Minibinder design against a DUF3224 domain-containing protein

The target is a DUF3224 domain-containing protein from Acidobacteriota.

Target sequence: MKIKSPFKITSWEPHTEENDELADIARARIRKEFTGAMTGTSVANAILYQTPAKSGGYAALERITAKIGEREGTFVVQHSGIRGADGSGPAYGDVVPGSGTDGFEGVTGSMNIGQEDDGEFFLFDLEFK

Starting binder sequence: SEEKEELKEILKKIIELARKGDDRLREAFDELIELHKKQDFSEEQEKLYRYVKVSKYFLPFHGSSSNYKKLAKELEKFLKKIEEEER

Here is the predicted structure of the unmutated complex.
Amino acid sequence: MKIKSPFKITSWEPHTEENDELADIARARIRKEFTGAMTGTSVANAILYQTPAKSGGYAALERITAKIGEREGTFVVQHSGIRGADGSGPAYGDVVPGSGTDGFEGVTGSMNIGQEDDGEFFLFDLEFK
Amino acid sequence: SEEKEELKEILKKIIELARKGDDRLREAFDELIELHKKQDFSEEQEKLYRYVKVSKYFLPFHGSSSNYKKLAKELEKFLKKIEEEER
Repeated sequence: MKIKSPFKITSWEPHTEENDELADIARARIRKEFTGAMTGTSVANAILYQTPAKSGGYAALERITAKIGEREGTFVVQHSGIRGADGSGPAYGDVVPGSGTDGFEGVTGSMNIGQEDDGEFFLFDLEFK
Repeated sequence: SEEKEELKEILKKIIELARKGDDRLREAFDELIELHKKQDFSEEQEKLYRYVKVSKYFLPFHGSSSNYKKLAKELEKFLKKIEEEER
């Protein structure tokens, strides 16, 4: 099942205080709201890095509280991306197997993140049990 | 104090650039980060510093106009708290 879910970032916060050894690797708590074929919200913990040349990378684990049709529940995705200095680069992820609850129990699949002129969206390829 | 006034001037600059969606915001973030290395920050100023630092790394991945406006609104709250603590 292929699903396009536009999102808005609703907040981002420092997650924990970092020590000096990793002062250039940030930790953020990020919240989203989703619209489209999947509706809901999410909370993610992310680690983020940017080089002096403005390239960067991130990794995140994100719990999504979601509704797709009659299915309601939660699931976790792991995703990451590398971004070149021009802002280009892919972001990909997967559903963590066994993370689904209720209507999402047994869900598996992959995701990526797309961007259009006026917003960002998750693209899912999900399989339900 | 002169140190507190420098902090407020940098913060006001960041807010203005964020409202405009100006790419020079990154250099202004670095001004605050450098100031943090040169002087002791109060507890409230440390919270501001941590928020600016995480925003520096977050916004390259999510640099929409609405997110820049959210940044400005949050920073205005910090500015107001800092100004109120001077009294």

All structures, and the direction of every change in binding, are computed predictions that no measurement has confirmed.

1. The first mutant is R50H/P60E/F61H/K70I. In the starting binder, R50 touches target P14, P60 touches target Q50, F61 rests among target L48, G56, G57, Y58 and R83, and K70 lies on target T10 and W12. The predicted effect is neutral, so the start remains the running best. The binder shifts, with E60 forming a salt bridge to target K54 and H61 a hydrogen bond to target Q50. These polar gains may offset the packing lost with F61.

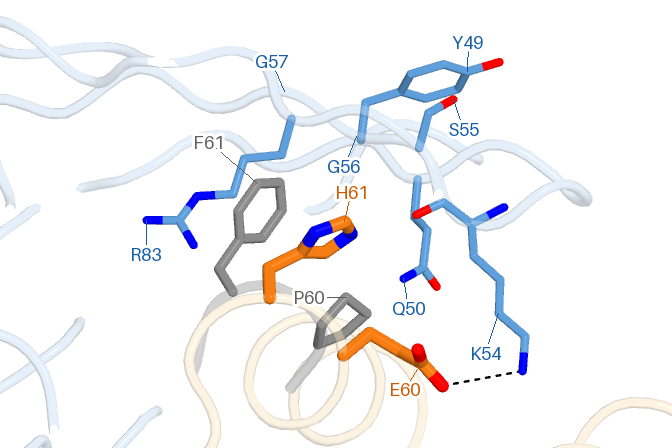
F61H/P60E near target Q50, K54 and R83, with old side chains gray, new ones orange and target residues blue. Each close-up shows one of several predicted models, with close polar atoms joined by dashes; the text counts only contacts that most of the models share.

2. K53R/V54A/L59F/L71Y alters K53, which hydrogen-bonds to the backbone of target A23, V54, which touches target P14 and A28, and the leucines beside target W12. The predicted effect is strongly negative. No reliable bound arrangement emerges. Shrinking V54 could leave a gap, and the larger rings could crowd target W12.

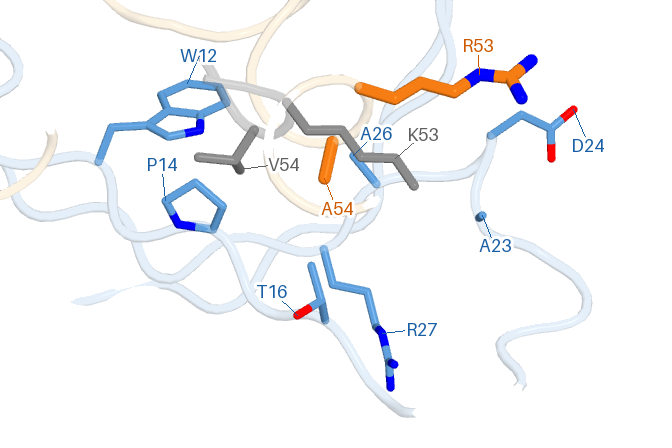
V54A/K53R with target W12, P14 and A23.

3. In V54M/F58D, V54 again gives up its place on target P14 and A28, and F58 its place against target I9, W12 and I30. This too has a large negative predicted effect. The binder cannot be placed with confidence, plausibly because aspartate is costly to bury among nonpolar side chains, although M54 may contribute.

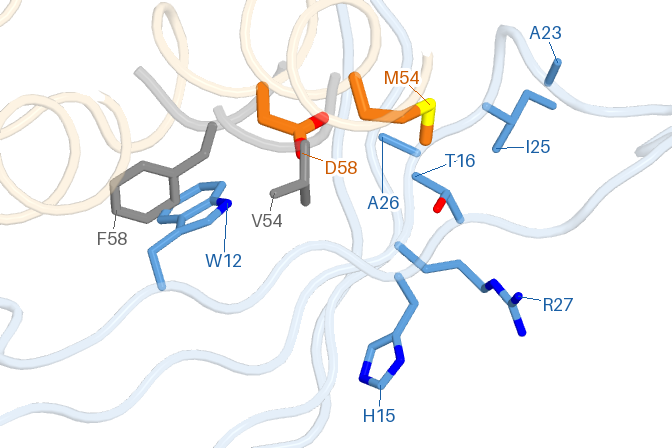
V54M/F58D with target W12, A23 and A26.

4. F58M changes only the binder ring that meets target I9, W12 and I30. Predicted binding is essentially unchanged, and F58 stays. M58 keeps contact with target W12 and trades the others for target L48, suggesting that a nonpolar side chain need not be aromatic to serve here.

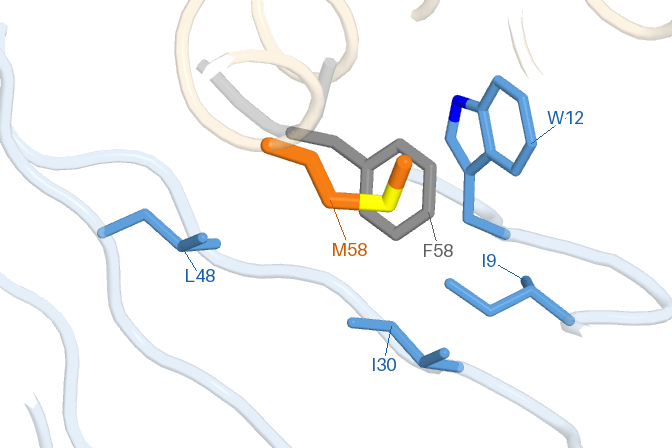
F58M among target I9, W12, I30 and L48.

5. R26M/R50E/F58N/F61V replaces R26, which contacts target Q50 and K54, R50 on target P14, and the phenylalanines on the target's W12 and G56–Y58 patches. The predicted effect is sharply negative. With no trustworthy model of the complex, the cause is uncertain, but a polar N58 and a small V61 would remove much of the nonpolar contact surface.

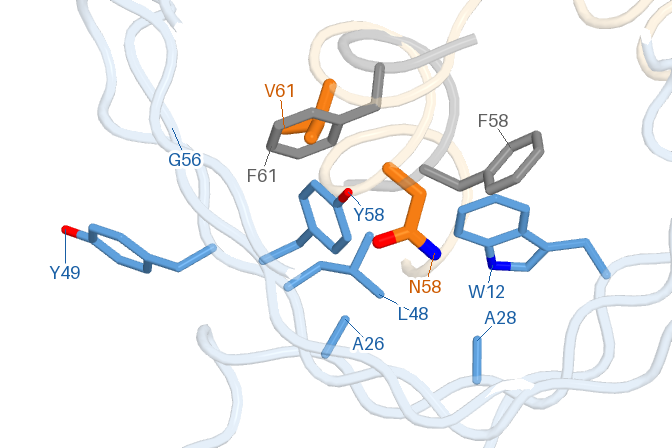
F61V/F58N with target W12, L48, G56 and Y58.

6. S64T adds a methyl group to a binder loop residue that has no lasting contact with the target. The predicted effect is strongly positive, and this mutant becomes the running best. T64 rests against target E120, while the backbone of binder S65 gains a hydrogen bond to target D118. Threonine's branched side chain may both add packing and steady the loop.

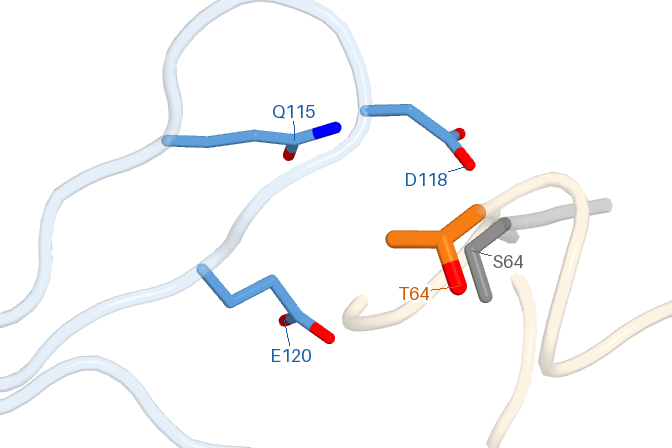
S64T beside target Q115, D118 and E120.

7. R26D/F58L follows on the T64 background, where R26 sits against the like-charged target K54 and F58 touches target I9, W12 and I30. The predicted effect is positive, and both mutations are carried forward. Binder D26 and D30 now form salt bridges with target K54, and L58 fits against target W12, I30 and L48. Turning repulsion into attraction is a likely reason, though neither mutation is tested alone.

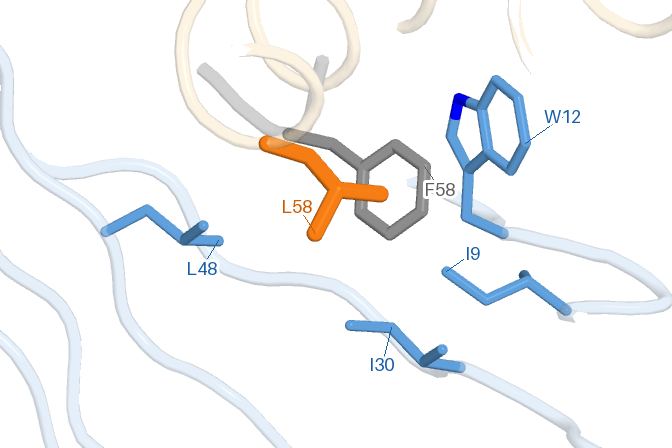
F58L among target I9, W12, I30 and L48.

8. S66E/K70L changes S66, which grazes target D118, and K70, which lies on target T10 and W12. The predicted effect is neutral, leaving the running best as it is. E66 only brushes target K8, and L70 touches target W12. Binder S55 gains packing on target W12 while L58 loses target I30, perhaps an even trade.

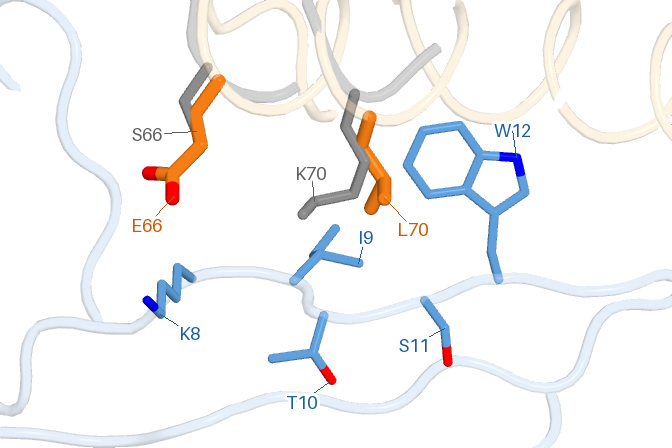
K70L/S66E along target K8, T10 and W12.

9. D26K/L71E reverses the charge paired with target K54 and replaces a leucine that touches target W12. A strongly negative effect is predicted, and no dependable binding mode is found. K26 would repel target K54, but earlier designs dock with arginine there, so suspicion also falls on placing E71 beside the target's tryptophan ring.

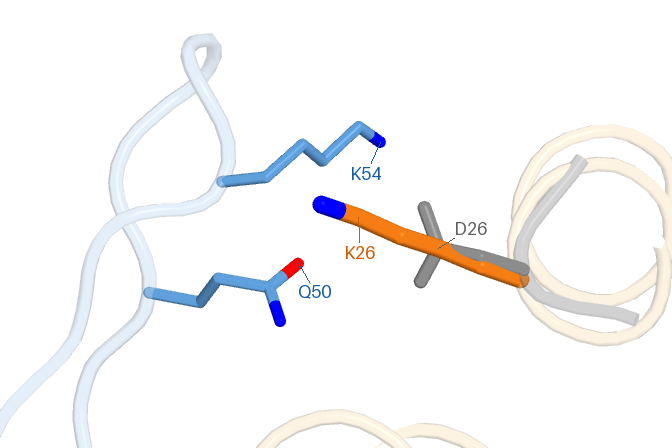
D26K laid onto the earlier design's pose, with target Q50 and K54.

10. The next mutant is L11A/K53L/G63P/K70L. Binder L11 has no stable target contact, K53 bonds to the backbone of target A23, G63 grazes target Q115, and K70 touches target T10 and W12. The predicted effect is positive, making this the running best. P63 packs against target Q115, L70 keeps the lysine's partners, and L53 loses the hydrogen bond. Binder V54 and S55 gain contact with target W12, and Y57 bonds to the backbone of target D24. Proline may stiffen the loop and leucine may suit the tryptophan, but the contributions cannot be separated.

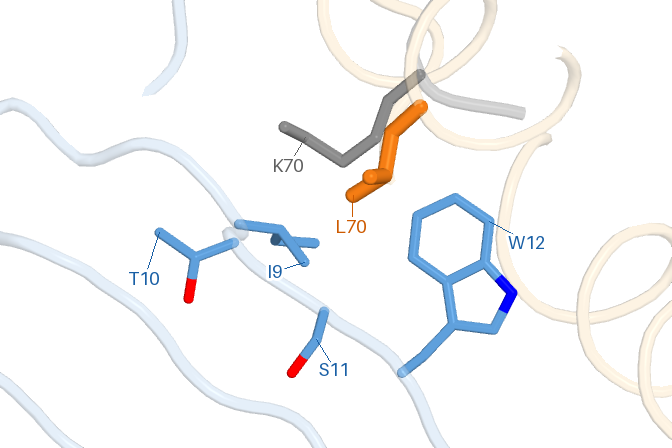
K70L beside target I9, T10, S11 and W12.

11. L58K puts a charge where leucine meets target W12, I30 and L48. Its predicted effect is negative. K58 still reaches target W12 and L48 but loses I30. Lysine's carbon chain probably supplies some of leucine's packing, while its charged tip suits the nonpolar patch poorly.

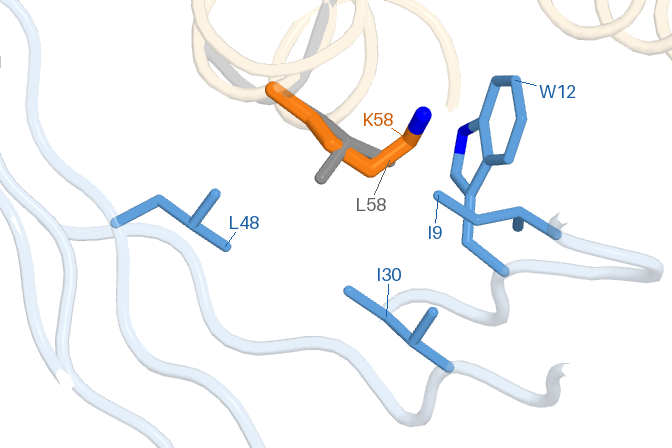
L58K among target I9, W12, I30 and L48.

12. L53F/Y57S/L59F/L70A includes Y57, which bonds to target D24 and covers target A26, L48, Y49 and Q50. L53 and L59 only skim target A23 and W12, respectively, and L70 touches target T10 and W12. The predicted effect is negative. F53 reaches target D24 and A26, and F59 meets target W12, but S57 retains only target L48 and A70 loses target T10. The added rings apparently cannot make up for these losses.

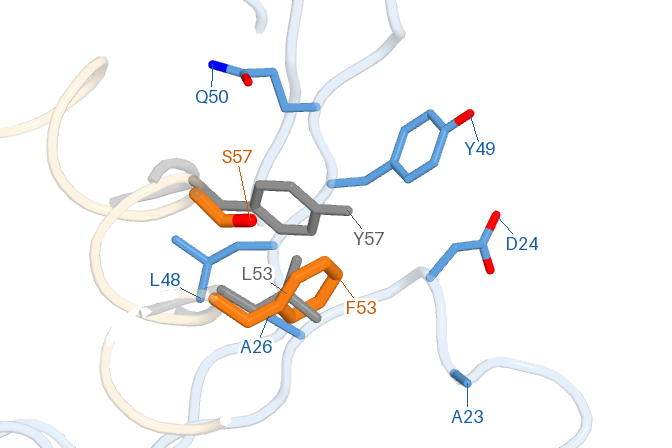
Y57S/L53F with target D24, A26, L48, Y49 and Q50.

13. In D30E/Y51F/S55Q/K56Y, the old residues all make polar contacts: D30 pairs with target K54, Y51 and S55 hydrogen-bond to target W12, and K56 hydrogen-bonds to target Q50. The predicted effect is strongly negative. E30 keeps the salt bridge and Y56 leans on target K54, while F51 and Q55 still touch target W12. The hydrogen bonds to target W12 and Q50 vanish, suggesting that packing alone does not replace them.

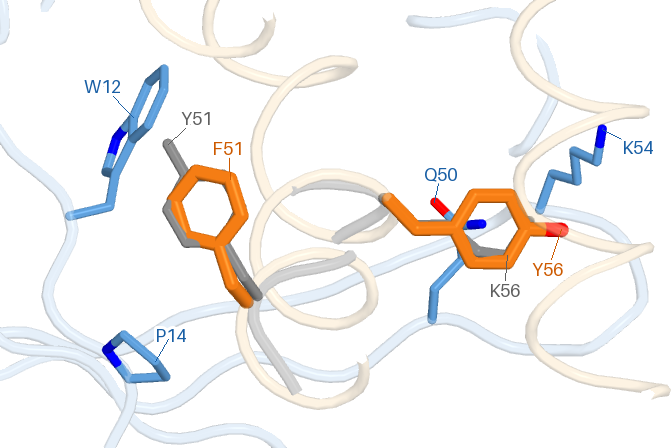
Y51F/K56Y with target W12, P14, Q50 and K54.

14. D26E/F29I/R50Y/S65K changes D26, paired with target K54, R50, on target P14 and T16, and S65, hydrogen-bonded to target D118. Binder F29 has no persistent target contact. The predicted effect is neutral, and the mutant is not kept. E26 preserves the salt bridge, Y50 the packing and K65 the backbone hydrogen bond, which probably explains the tolerance.

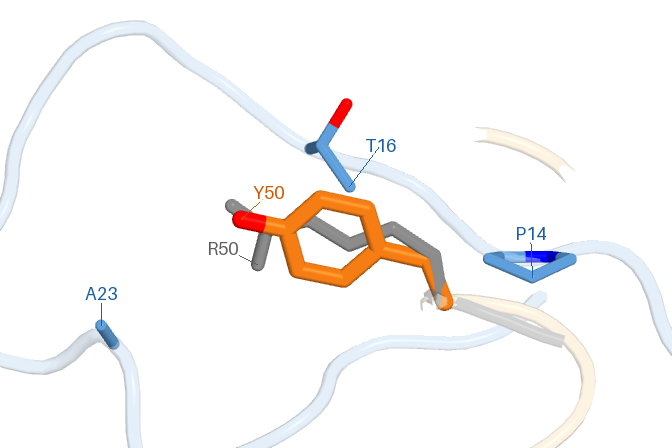
R50Y near target P14, T16 and A23.

15. Y51H/K56R revisits the binder tyrosine that bonds to and lies against target W12, along with the lysine that bonds to target Q50. The predicted effect is large and negative. H51 has a backbone hydrogen bond with target W12 but no longer packs against it, and R56 loses target Q50 while remaining near the positive target K54. Binder Y57 also loses its bond to target D24. Shape seems to matter beyond general chemical similarity at one or both positions.

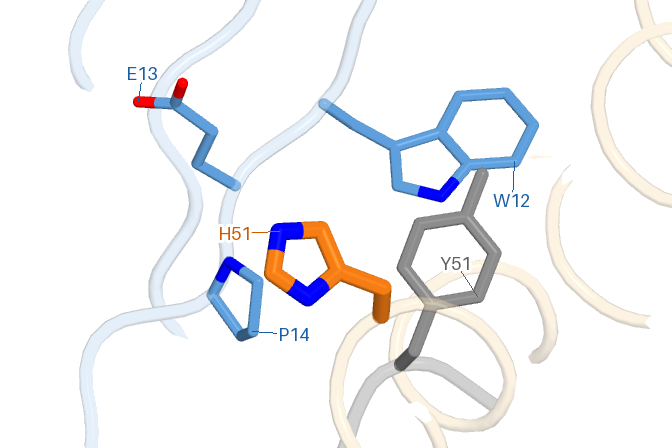
Y51H beside target W12, E13 and P14.

16. R50W places a large ring where arginine touches target P14 and T16. No appreciable effect is predicted, so R50 stays. W50 holds those contacts and adds target A23, which suggests that extra surface at this position brings little.

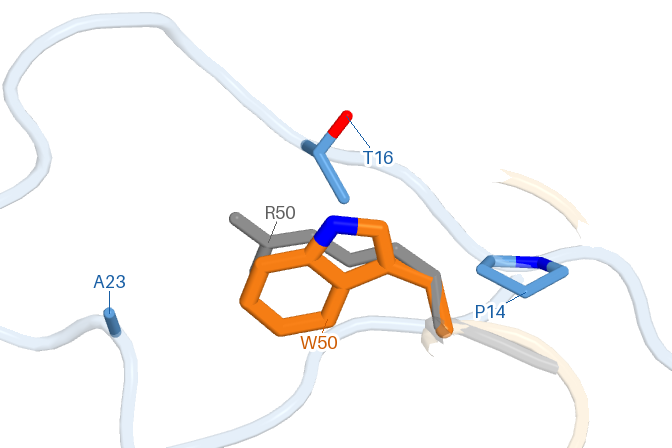
R50W near target P14, T16 and A23.

17. R50K/Y51F/P60E/L70G alters R50 on target P14 and T16, Y51 on target W12 and P14, P60 on target R83, and L70 on target T10 and W12. The predicted effect is negative. K50 keeps its partners and E60 hydrogen-bonds to target Q50, but F51 loses the hydrogen bond to target W12 and G70 hardly reaches that residue. A less complete enclosure of the tryptophan is a plausible cause.

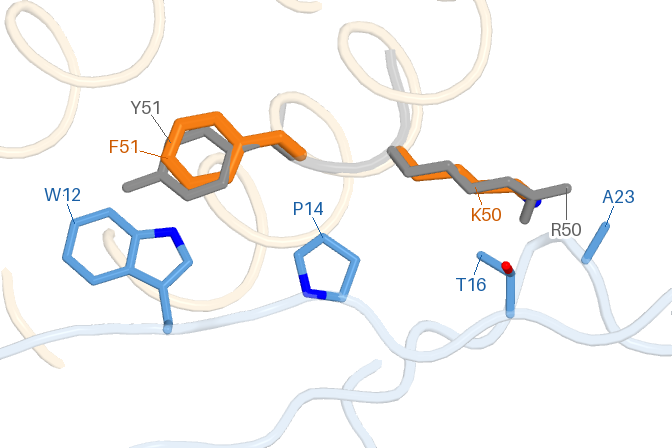
R50K/Y51F with target W12, P14 and T16.

18. L53K/K56R/F61Q/T64M changes L53, just within reach of target A23, K56, bonded to target Q50, F61, spread over target G56, G57, Y58, G81 and R83, and T64 on target E120. Here the predicted effect is negative. K53 regains the bond to target A23, and M64 extends across target Q115, D118, G119 and E120. However, Q61 packs only against target R83, R56 loses target Q50, and binder D30 loses its salt bridge. These losses presumably outweigh the gains.

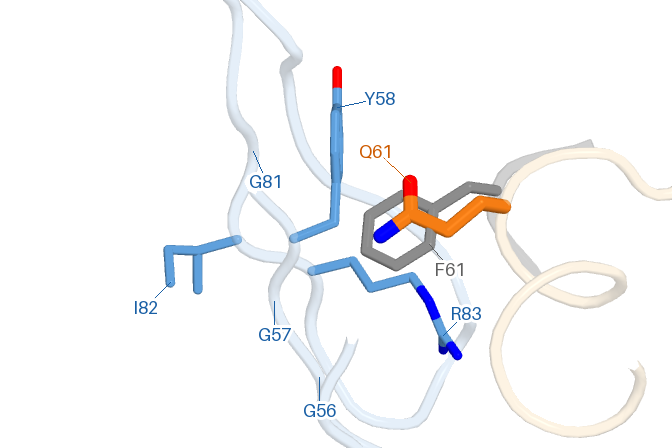
F61Q with target G56, G57, Y58, G81 and R83.

The best design overall is mutant 10, which carries L11A/R26D/K53L/F58L/G63P/S64T/K70L relative to the start. Their combined predicted effect is strongly positive, and the interface is modelled with confidence.

Final binder sequence: SEEKEELKEIAKKIIELARKGDDRLDEAFDELIELHKKQDFSEEQEKLYRYVLVSKYLLPFHPTSSNYKLLAKELEKFLKKIEEEER

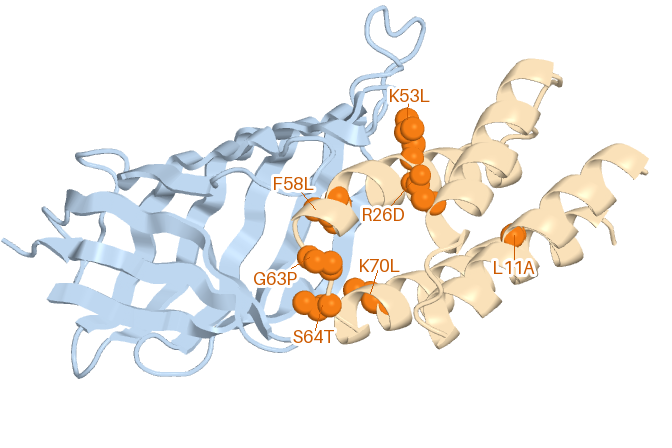
The whole final complex, with the target pale blue, the binder pale orange and side chains that differ from the start as orange spheres.

The predictions favor a binder that lays a helix across the target's strands and surrounds target W12. Binder Y51 and S55 supply hydrogen bonds to that tryptophan, while V54, L58, L70 and L71 supply nonpolar packing. Binder position 58 accepts leucine, phenylalanine or methionine. Further along the face, the favored arrangement has binder Y57 over target A26 and L48–Q50, K56 bonded to target Q50, and F61 on the glycine-rich patch around target G56, G57 and G81, where the absence of side chains leaves room for a ring.

Around this center, the predictions favor acidic residues at binder positions 26 and 30 facing target K54. They also favor a loop with H62 against target F7, I9 and E120, P63 against target Q115, and especially T64 against target E120, with the backbone of binder residue 65 bonded to target D118. Binder position 50 tolerates varied side chains without evident gain.

The changes to avoid are charged or strongly polar residues at binder positions 58 and 71, small residues at 57 and 70, and replacement of Y51 or K56. Of these cautions, only the one against lysine at 58 rests on an isolated mutation, and the rest are inferred from mutants with several changes.